# Mutating a nanobody against the phospholipase Tle3

The target is a T6SS effector phospholipase Tle3 domain-containing protein from Gammaproteobacteria.

Target sequence, possibly a single domain: LFLWLHIQHMNPTNDRQVYACPPRPYYVVAALRLAKLVAAIRSKQADVPVTIVCHSQGNMIGMAAAFLGDQLDPVTDAAGKTGRCVADNYVLC

Starting nanobody, numbered sequentially along the chain: EVQLVESGGGLVQAGESLRLSCAASGSVIKNNNAGWYRQPPGKQREGVAAITPSRILFYAESVKGRFAISKANAKNTVYLQMNSLRPEDTAVYYCKVDRDGINYWGQGTQVTVSS

Predicted structure:
Amino acid sequence: LFLWLHIQHMNPTNDRQVYACPPRPYYVVAALRLAKLVAAIRSKQADVPVTIVCHSQGNMIGMAAAFLGDQLDPVTDAAGKTGRCVADNYVLC
Amino acid sequence: EVQLVESGGGLVQAGESLRLSCAASGSVIKNNNAGWYRQPPGKQREGVAAITPSRILFYAESVKGRFAISKANAKNTVYLQMNSLRPEDTAVYYCKVDRDGINYWGQGTQVTVSS
């Protein structure tokens, strides 16, 4: 089972206007939100395959999310399995 | 200082597989980012795949699902398994290691995929 994410769509969760070329702190917030999304997925089923597809400016956000997620503590699902807060693969377009 | 030696290239037919190896001098693969790049004929060098010390994996879209990067820290070696090869995969493949902000490159290995 693969989970497919479009990283550009994470910006609208702020209910504020989406910046065309957002400030660098915005990239960090989006990257952390993506890492936390992976964490939430893994808290439900730690071993689910996750692939994140990044496009254009989203490549920087995806890479940042991978590195930030790697710094977060692993999460544990209800079955007692642990998983890192990173996707299994990051595809850069 | 850091020497990288690629091997495993060659001539294969479309649909076949090859496994590239990149042997590094010293114990540099464990703690540093490593990756594979390729330069197709007449084109710019492009990223193919990368692996971090903690084994976070990155792939170019063009190789997703066909190529797999891996490493053996004990052998100080990075691998690229290339499956379902296509003529457009024809290129010189280079290994890179990023150590302390300095990029080290191998001399490259030729991969040629005939139709």
């Amino acid at each position: 089972l693969f989970l497919w994410l479009h990283i550009q769509h994470m910006n609208p969760t702020n209910d504020r206007q989406v910046y065309a070329c957002p400030p660098r702190p915005y990239y960090v917030v989006a990257a952390l939100r993506l890492a936390k999304l992976v964490a939430a997925i893994r808290s439900k089923q730690a071993d689910v395959p996750v692939t994140i597809v990044c496009h254009s400016q989203g490549n920087m956000i995806g890479m940042a999310a991978a590195f930030l997620g790697d710094q977060l503590d692993p999460v544990t699902d209800a079955a007692g399995k642990t998983g890192r807060c990173v996707a299994d693969n990051y595809v850069l377009c | 200082e850091v020497q990288l030696v690629e091997s495993g290239g060659g001539l294969v037919q479309a649909g076949e597989s090859l496994r590239l190896s990149c042997a590094a001098s010293g114990s540099v693969i464990k703690n540093n980012n490593a990756g594979w790049y390729r330069q197709p004929p007449g084109k710019q060098r492009e990223g193919v795949a990368a692996i971090t010390p903690s084994r976070i994996l990155f792939y170019a879209e063009s190789v997703k699902g066909r190529f797999a990067i891996s490493k053996a820290n004990a052998k100080n070696t990075v691998y690229l398994q290339m499956n379902s090869l296509r003529p457009e995969d024809t290129a010189v493949y280079y290994c890179k290691v990023d150590r302390d902000g300095i990029n080290y490159w191998g001399q490259g290995t030729q991969v040629t995929v005939s139709s």

All structures here are predicted, and every outcome comes from scoring their interfaces, not from measurement.

## Y59L

The binder's Tyr59, in CDR2, makes backbone hydrogen bonds with the target's Tyr90 and Leu92. With leucine here, the variant ranks far lower than the parent sequence, the best design so far, and has no reliable pose. Leucine has the same backbone groups, so the aromatic ring may help position this segment.

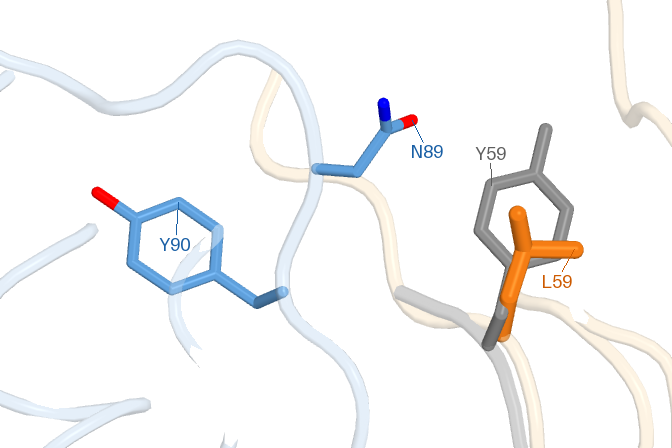
Y59L on the parent's pose near the target's Asn89 and Tyr90, with the old side chain gray, the new one orange and target residues blue. These views use one predicted model apiece and draw its polar contacts as dashes; only those that persist from model to model count as bonds in the text.

## F58W

The binder's Phe58, also in CDR2, rests against the target's Met63, Ala66, Tyr90 and Leu92. Tryptophan is predicted to be very harmful. The docking becomes uncertain, perhaps because the double ring is too large for this hydrophobic patch.

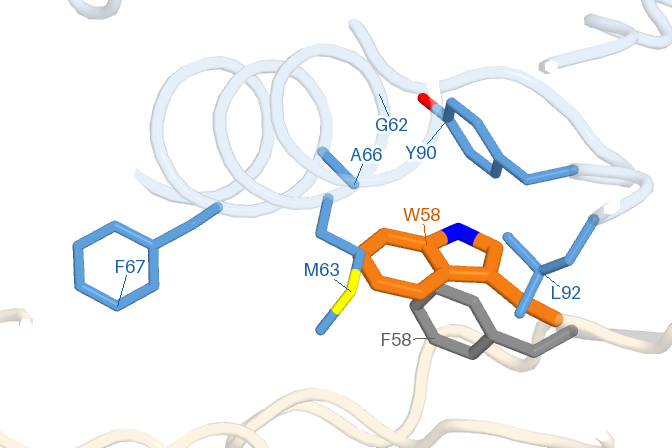
F58W among the target's Met63, Ala66, Phe67, Tyr90 and Leu92.

## T52V/R55W/I56Q

In CDR2, Thr52 touches the target's Phe67, Arg55 grazes its Arg84, and Ile56 contacts its Ala66, Asp70, Val86 and Tyr90. This variant is far inferior by the score and has no dependable placement. Polar glutamine may suit those largely nonpolar neighbors poorly, but no mutation is isolated.

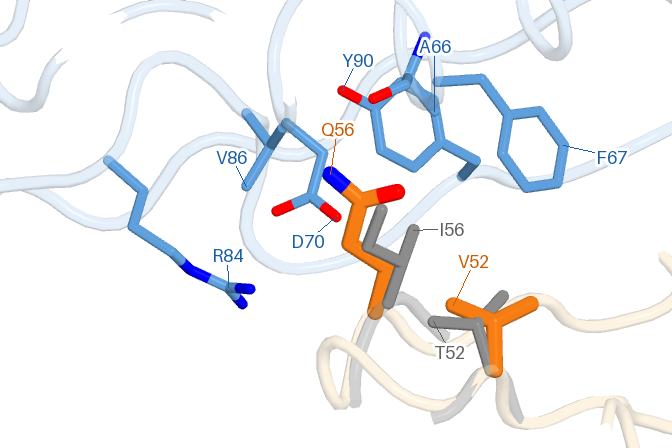
I56Q and T52V on the parent's pose, near the target's Phe67, Val86 and Tyr90.

## S54N/I56G/Y59L

The binder's Ser54 hydrogen-bonds to the target's Asp70 and, through the backbone, to its Arg84. It changes along with the packing residue Ile56 and the backbone-paired Tyr59. The variant ranks much lower, with no credible complex. Y59L alone could account for that, and glycine also removes the side chain at 56.

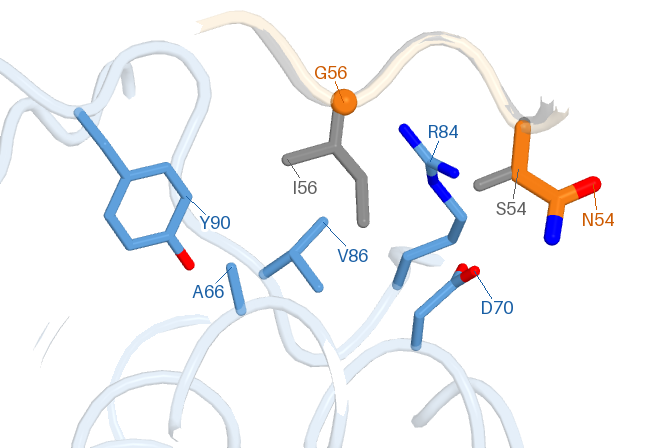
I56G and S54N on the parent's pose, near the target's Asp70, Arg84 and Val86.

## I56S/F58W

Both binder residues replaced here lie against the target's Ala66 and Tyr90. The pair is predicted to be strongly harmful, leaving the pose unresolved. Shrinking position 56 evidently does not rescue tryptophan at 58.

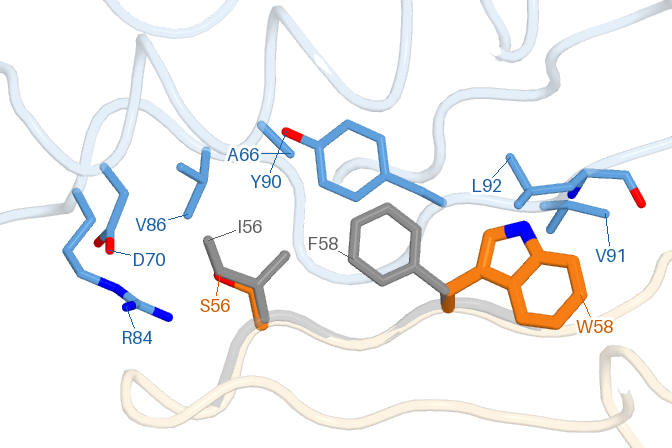
F58W and I56S on the parent's pose, near the target's Ala66, Tyr90 and Leu92.

## I56L

Leucine replaces its isomer Ile56, which sits against the target's Ala66, Asp70, Val86 and Tyr90. By the score, the variant is far inferior. No trustworthy pose emerges to explain why, though this parent's fit may be sensitive to where the side chain branches.

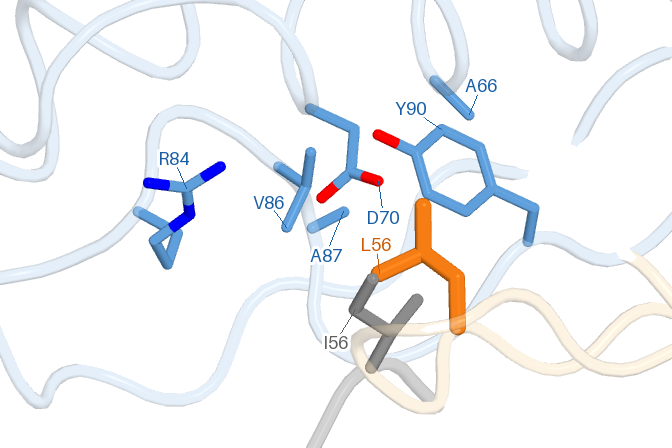
I56L beside the target's Ala66, Asp70, Val86 and Tyr90.

## S54Q/R99A/I102H

The binder's Ser54 bonds to the target's Asp70 and Arg84, while Arg99 and Ile102 in CDR3 have no stable contact. The combination ranks far lower and docks without confidence. Position 54 is the natural suspect, although the other mutations could alter CDR3's shape.

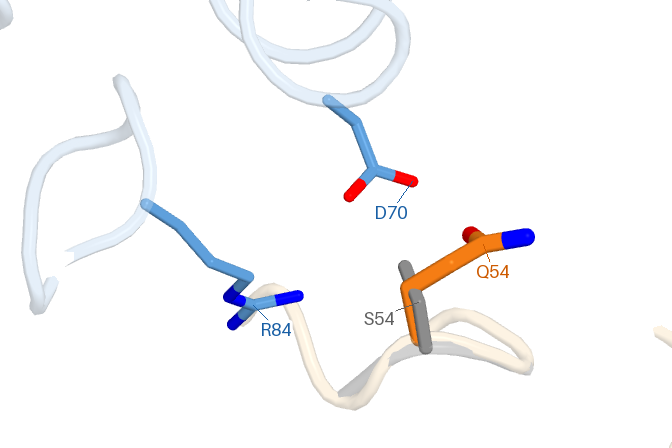
S54Q on the parent's pose, beside the target's Asp70 and Arg84.

## S54E/F58L

This variant replaces the serine that bonds to the target's Asp70 and the phenylalanine on its hydrophobic patch. The predicted harm is large, and no clear pose remains. Glutamate may repel that aspartate, and leucine offers less packing surface than a ring.

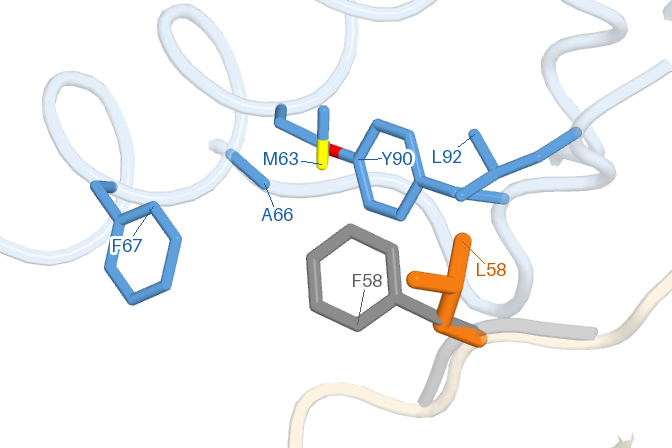
F58L on the parent's pose, near the target's Met63, Tyr90 and Leu92.

## S54Y/L57F/Y59S

The binder's Leu57, like Tyr59, pairs its backbone with the target's Tyr90, while Ser54 contacts the target's Asp70. Changing all three gives a far inferior score and an uncertain complex. Losing the ring at 59 may again matter, but the effects cannot be separated.

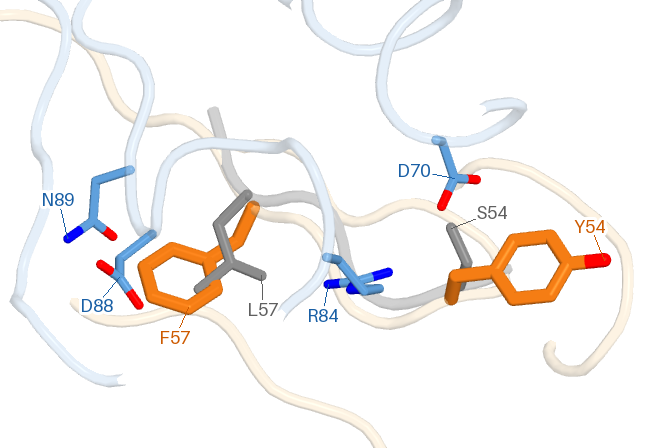
S54Y and L57F on the parent's pose, near the target's Asp70, Arg84 and Asn89.

## S54R/R55Y/Y59L

The binder's Ser54 and Arg55 both lie by the target's Arg84, and Tyr59 pairs with its strand. The variant ranks far below the parent sequence, with no convincing pose. Because Y59L does this alone, we learn little about the other two mutations.

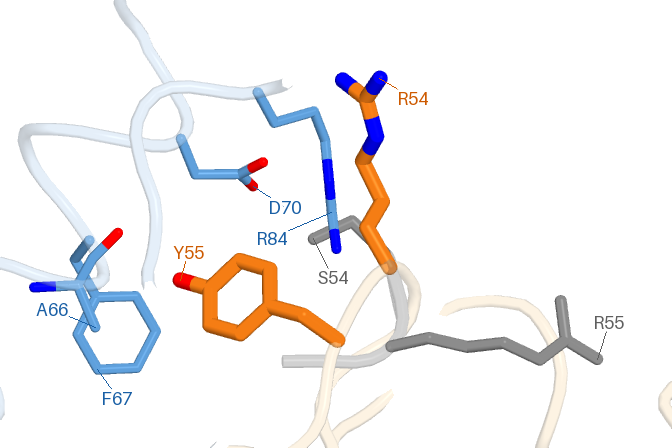
S54R and R55Y on the parent's pose, near the target's Asp70 and Arg84.

## S54E

Now only the binder's Ser54, partner of the target's Asp70 and Arg84, changes. Glutamate is predicted to be very harmful, and the docking is unreliable. Placing one carboxylate beside another is a plausible cause.

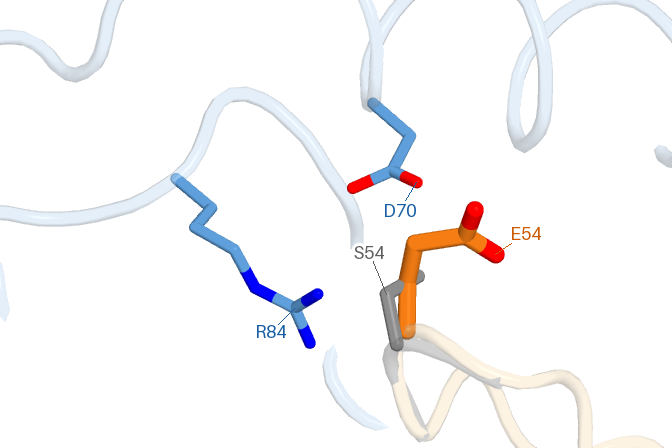
S54E on the parent's pose, beside the target's Asp70 and Arg84.

## L57M/F58L/Y59R

These consecutive CDR2 residues supply backbone bonds to the target's Tyr90 and Leu92, plus the ring beside its Met63. The variant is much inferior by the score and lacks a well-defined pose. Removing both aromatic rings probably undermines the segment, though no single mutation can be blamed.

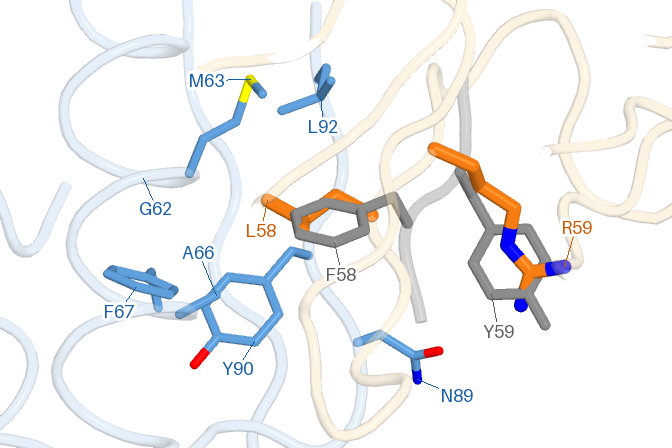
F58L and Y59R near the target's Met63, Asn89, Tyr90 and Leu92.

## S54Q

Glutamine alone replaces the binder's Ser54, which bonds to the target's Asp70 and Arg84. It ranks far lower, without a secure placement. Glutamine is neutral, so repulsion cannot explain every loss here. It may give up serine's short hydrogen bond with nothing to compensate.

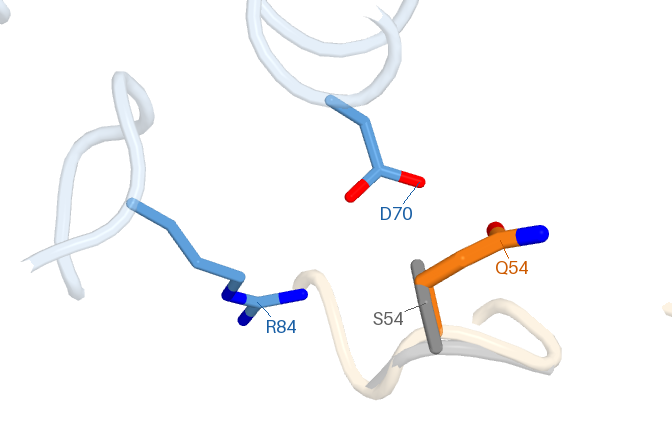
S54Q on the parent's pose, next to the target's Asp70 and Arg84.

## P53Y/S54R/Y59F

In CDR2, Pro53 has no lasting target contact, Ser54 bonds to the target's Asp70 and Arg84, and Tyr59 pairs with its Tyr90 and Leu92. This variant is superior by the score and becomes the parent sequence.

The pose shifts. The binder's Arg54 forms a salt bridge with the target's Asp70 and keeps the backbone bond to its Arg84, despite lying near that like charge. Phe59 retains the backbone pairing and packs against the target's Asn89, while Tyr53 makes no steady contact. Charge complementarity and a preserved ring are plausible reasons for the gain, but credit belongs to the set.

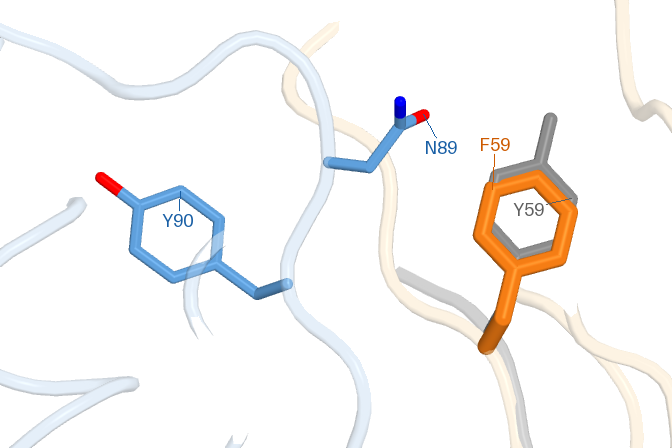
Y59F beside the target's Asn89 and Tyr90.

## I56W

In the new parent sequence, the binder's Ile56 still lies against the target's Ala66, Asp70, Val86 and Tyr90. Tryptophan is predicted to be very harmful, and the pose is left in doubt. Its bulk probably exceeds the space between the target's helix and loop.

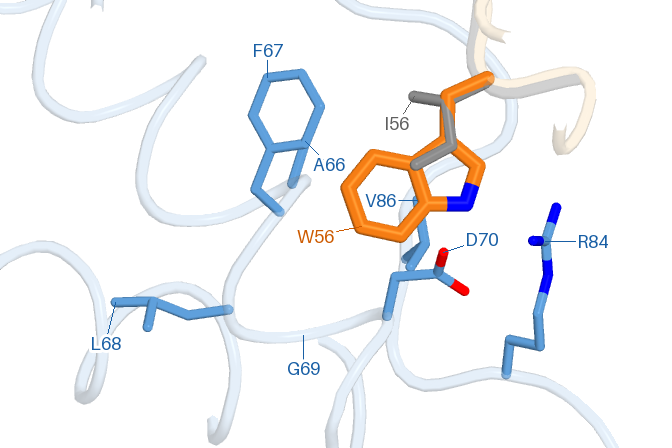
I56W on the parent's pose, near the target's Ala66, Phe67, Asp70 and Val86.

## R55K/F59W

The binder's Arg55 only brushes the target's Arg84, while Phe59 touches its Asn89 and pairs with its strand. The variant ranks lower, so the parent sequence stays.

Trp59 keeps those contacts and adds a hydrogen bond to the target's Asn89, but Lys55 has no steady partner. The binder's Glu61 gains contact with the target's Val91, and Ile56 loses the target's Ala66. Either mutation might disturb the loop enough to outweigh the new bond.

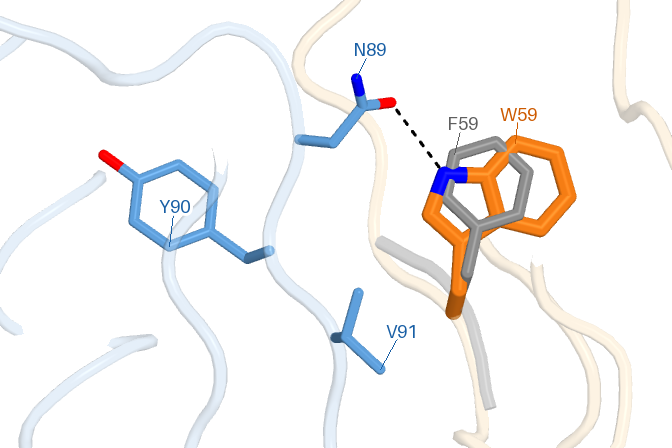
F59W beside the target's Asn89, Tyr90 and Val91.

## I56L with P53Y/S54R/Y59F in place

Leucine again replaces the binder's Ile56, neighbor of the target's Ala66, Asp70, Val86 and Tyr90. The mutation is predicted to be helpful and is carried forward.

Leu56 trades the target's Tyr90 for its Phe67, keeping the other three contacts, and the binder's Glu61 picks up the target's Val91. The same mutation ranked far lower in the starting design, so the shifted pose may be what accommodates leucine's branching.

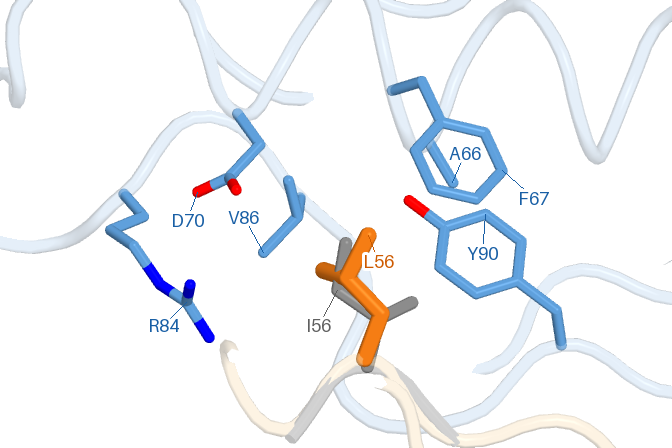
I56L among the target's Ala66, Phe67, Asp70 and Val86.

## G35V/D98T

Neither Gly35 in CDR1 nor Asp98 in CDR3 has a consistent target contact. The variant ranks higher and becomes the parent sequence.

Thr98 hydrogen-bonds to and packs against the target's Gln8, and Val35 just reaches its Trp4. The binder's Phe58 now meets that tryptophan too, while Glu61 loses the target's Val91. Engaging this additional helix probably explains the gain, though neither mutation is tested alone.

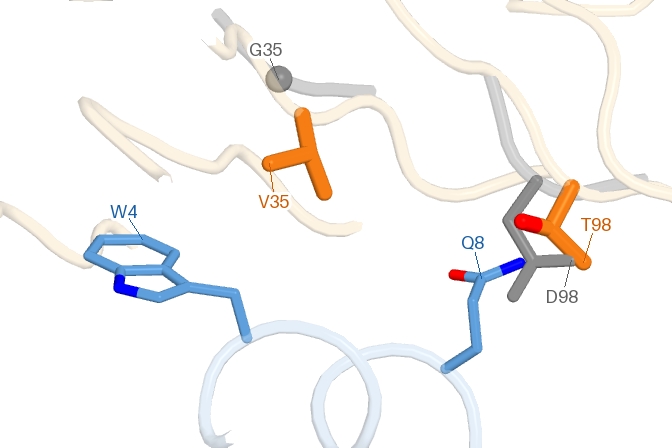
D98T and G35V near the target's Trp4 and Gln8.

## L56V

The binder's Leu56 contacts the target's Ala66, Phe67, Asp70 and Val86. Valine is inferior by the score, so leucine stays. Val56 touches the target's Asp70, Val86 and Tyr90 but loses its Ala66 and Phe67, probably because it is too short to reach them.

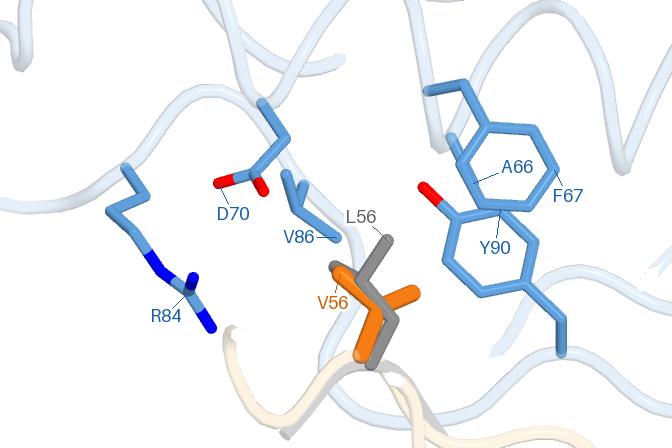
L56V near the target's Ala66, Phe67, Val86 and Tyr90.

## The final design

The best design carries G35V/P53Y/S54R/I56L/Y59F/D98T. It ranks far higher than the start, and its predicted interface is moderately confident.

Final sequence: EVQLVESGGGLVQAGESLRLSCAASGSVIKNNNAVWYRQPPGKQREGVAAITYRRLLFFAESVKGRFAISKANAKNTVYLQMNSLRPEDTAVYYCKVTRDGINYWGQGTQVTVSS

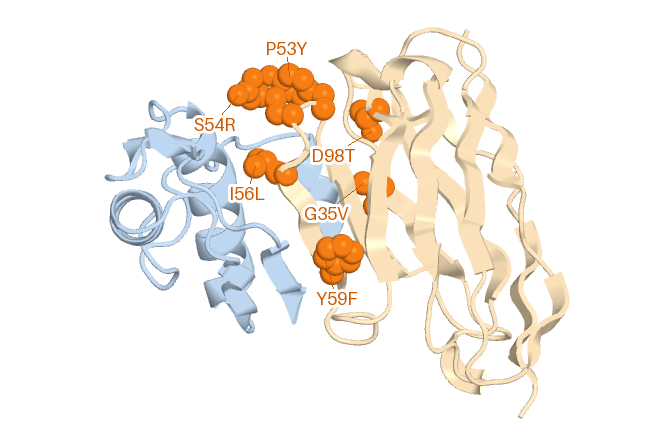
The final complex, with the target pale blue, the binder pale orange and the mutated side chains as orange spheres.

## What this target wants

The predictions favor an interface centered on CDR2, with binder residues 57, 59 and 61 pairing their backbones with the target's Tyr90 and Leu92. Phe58 anchors the hydrophobic patch, which includes the target's Trp4, Met63, Phe67 and Leu92. Position 59 favors a single aromatic ring, and 56 a medium aliphatic side chain, leucine in the final pose.

Opposite the target's Asp70, they favor arginine at 54, at least alongside Tyr53 and Phe59. Thr98, introduced with Val35, joins the binder's Asn33 in bonding to the target's Gln8, while Tyr37 and Ala50 cover the target's Trp4.

They disfavor tryptophan at 56 or 58, valine at 56, glutamate or glutamine at 54, and leucine at 59. As I56L shows, such preferences can change when neighboring residues do.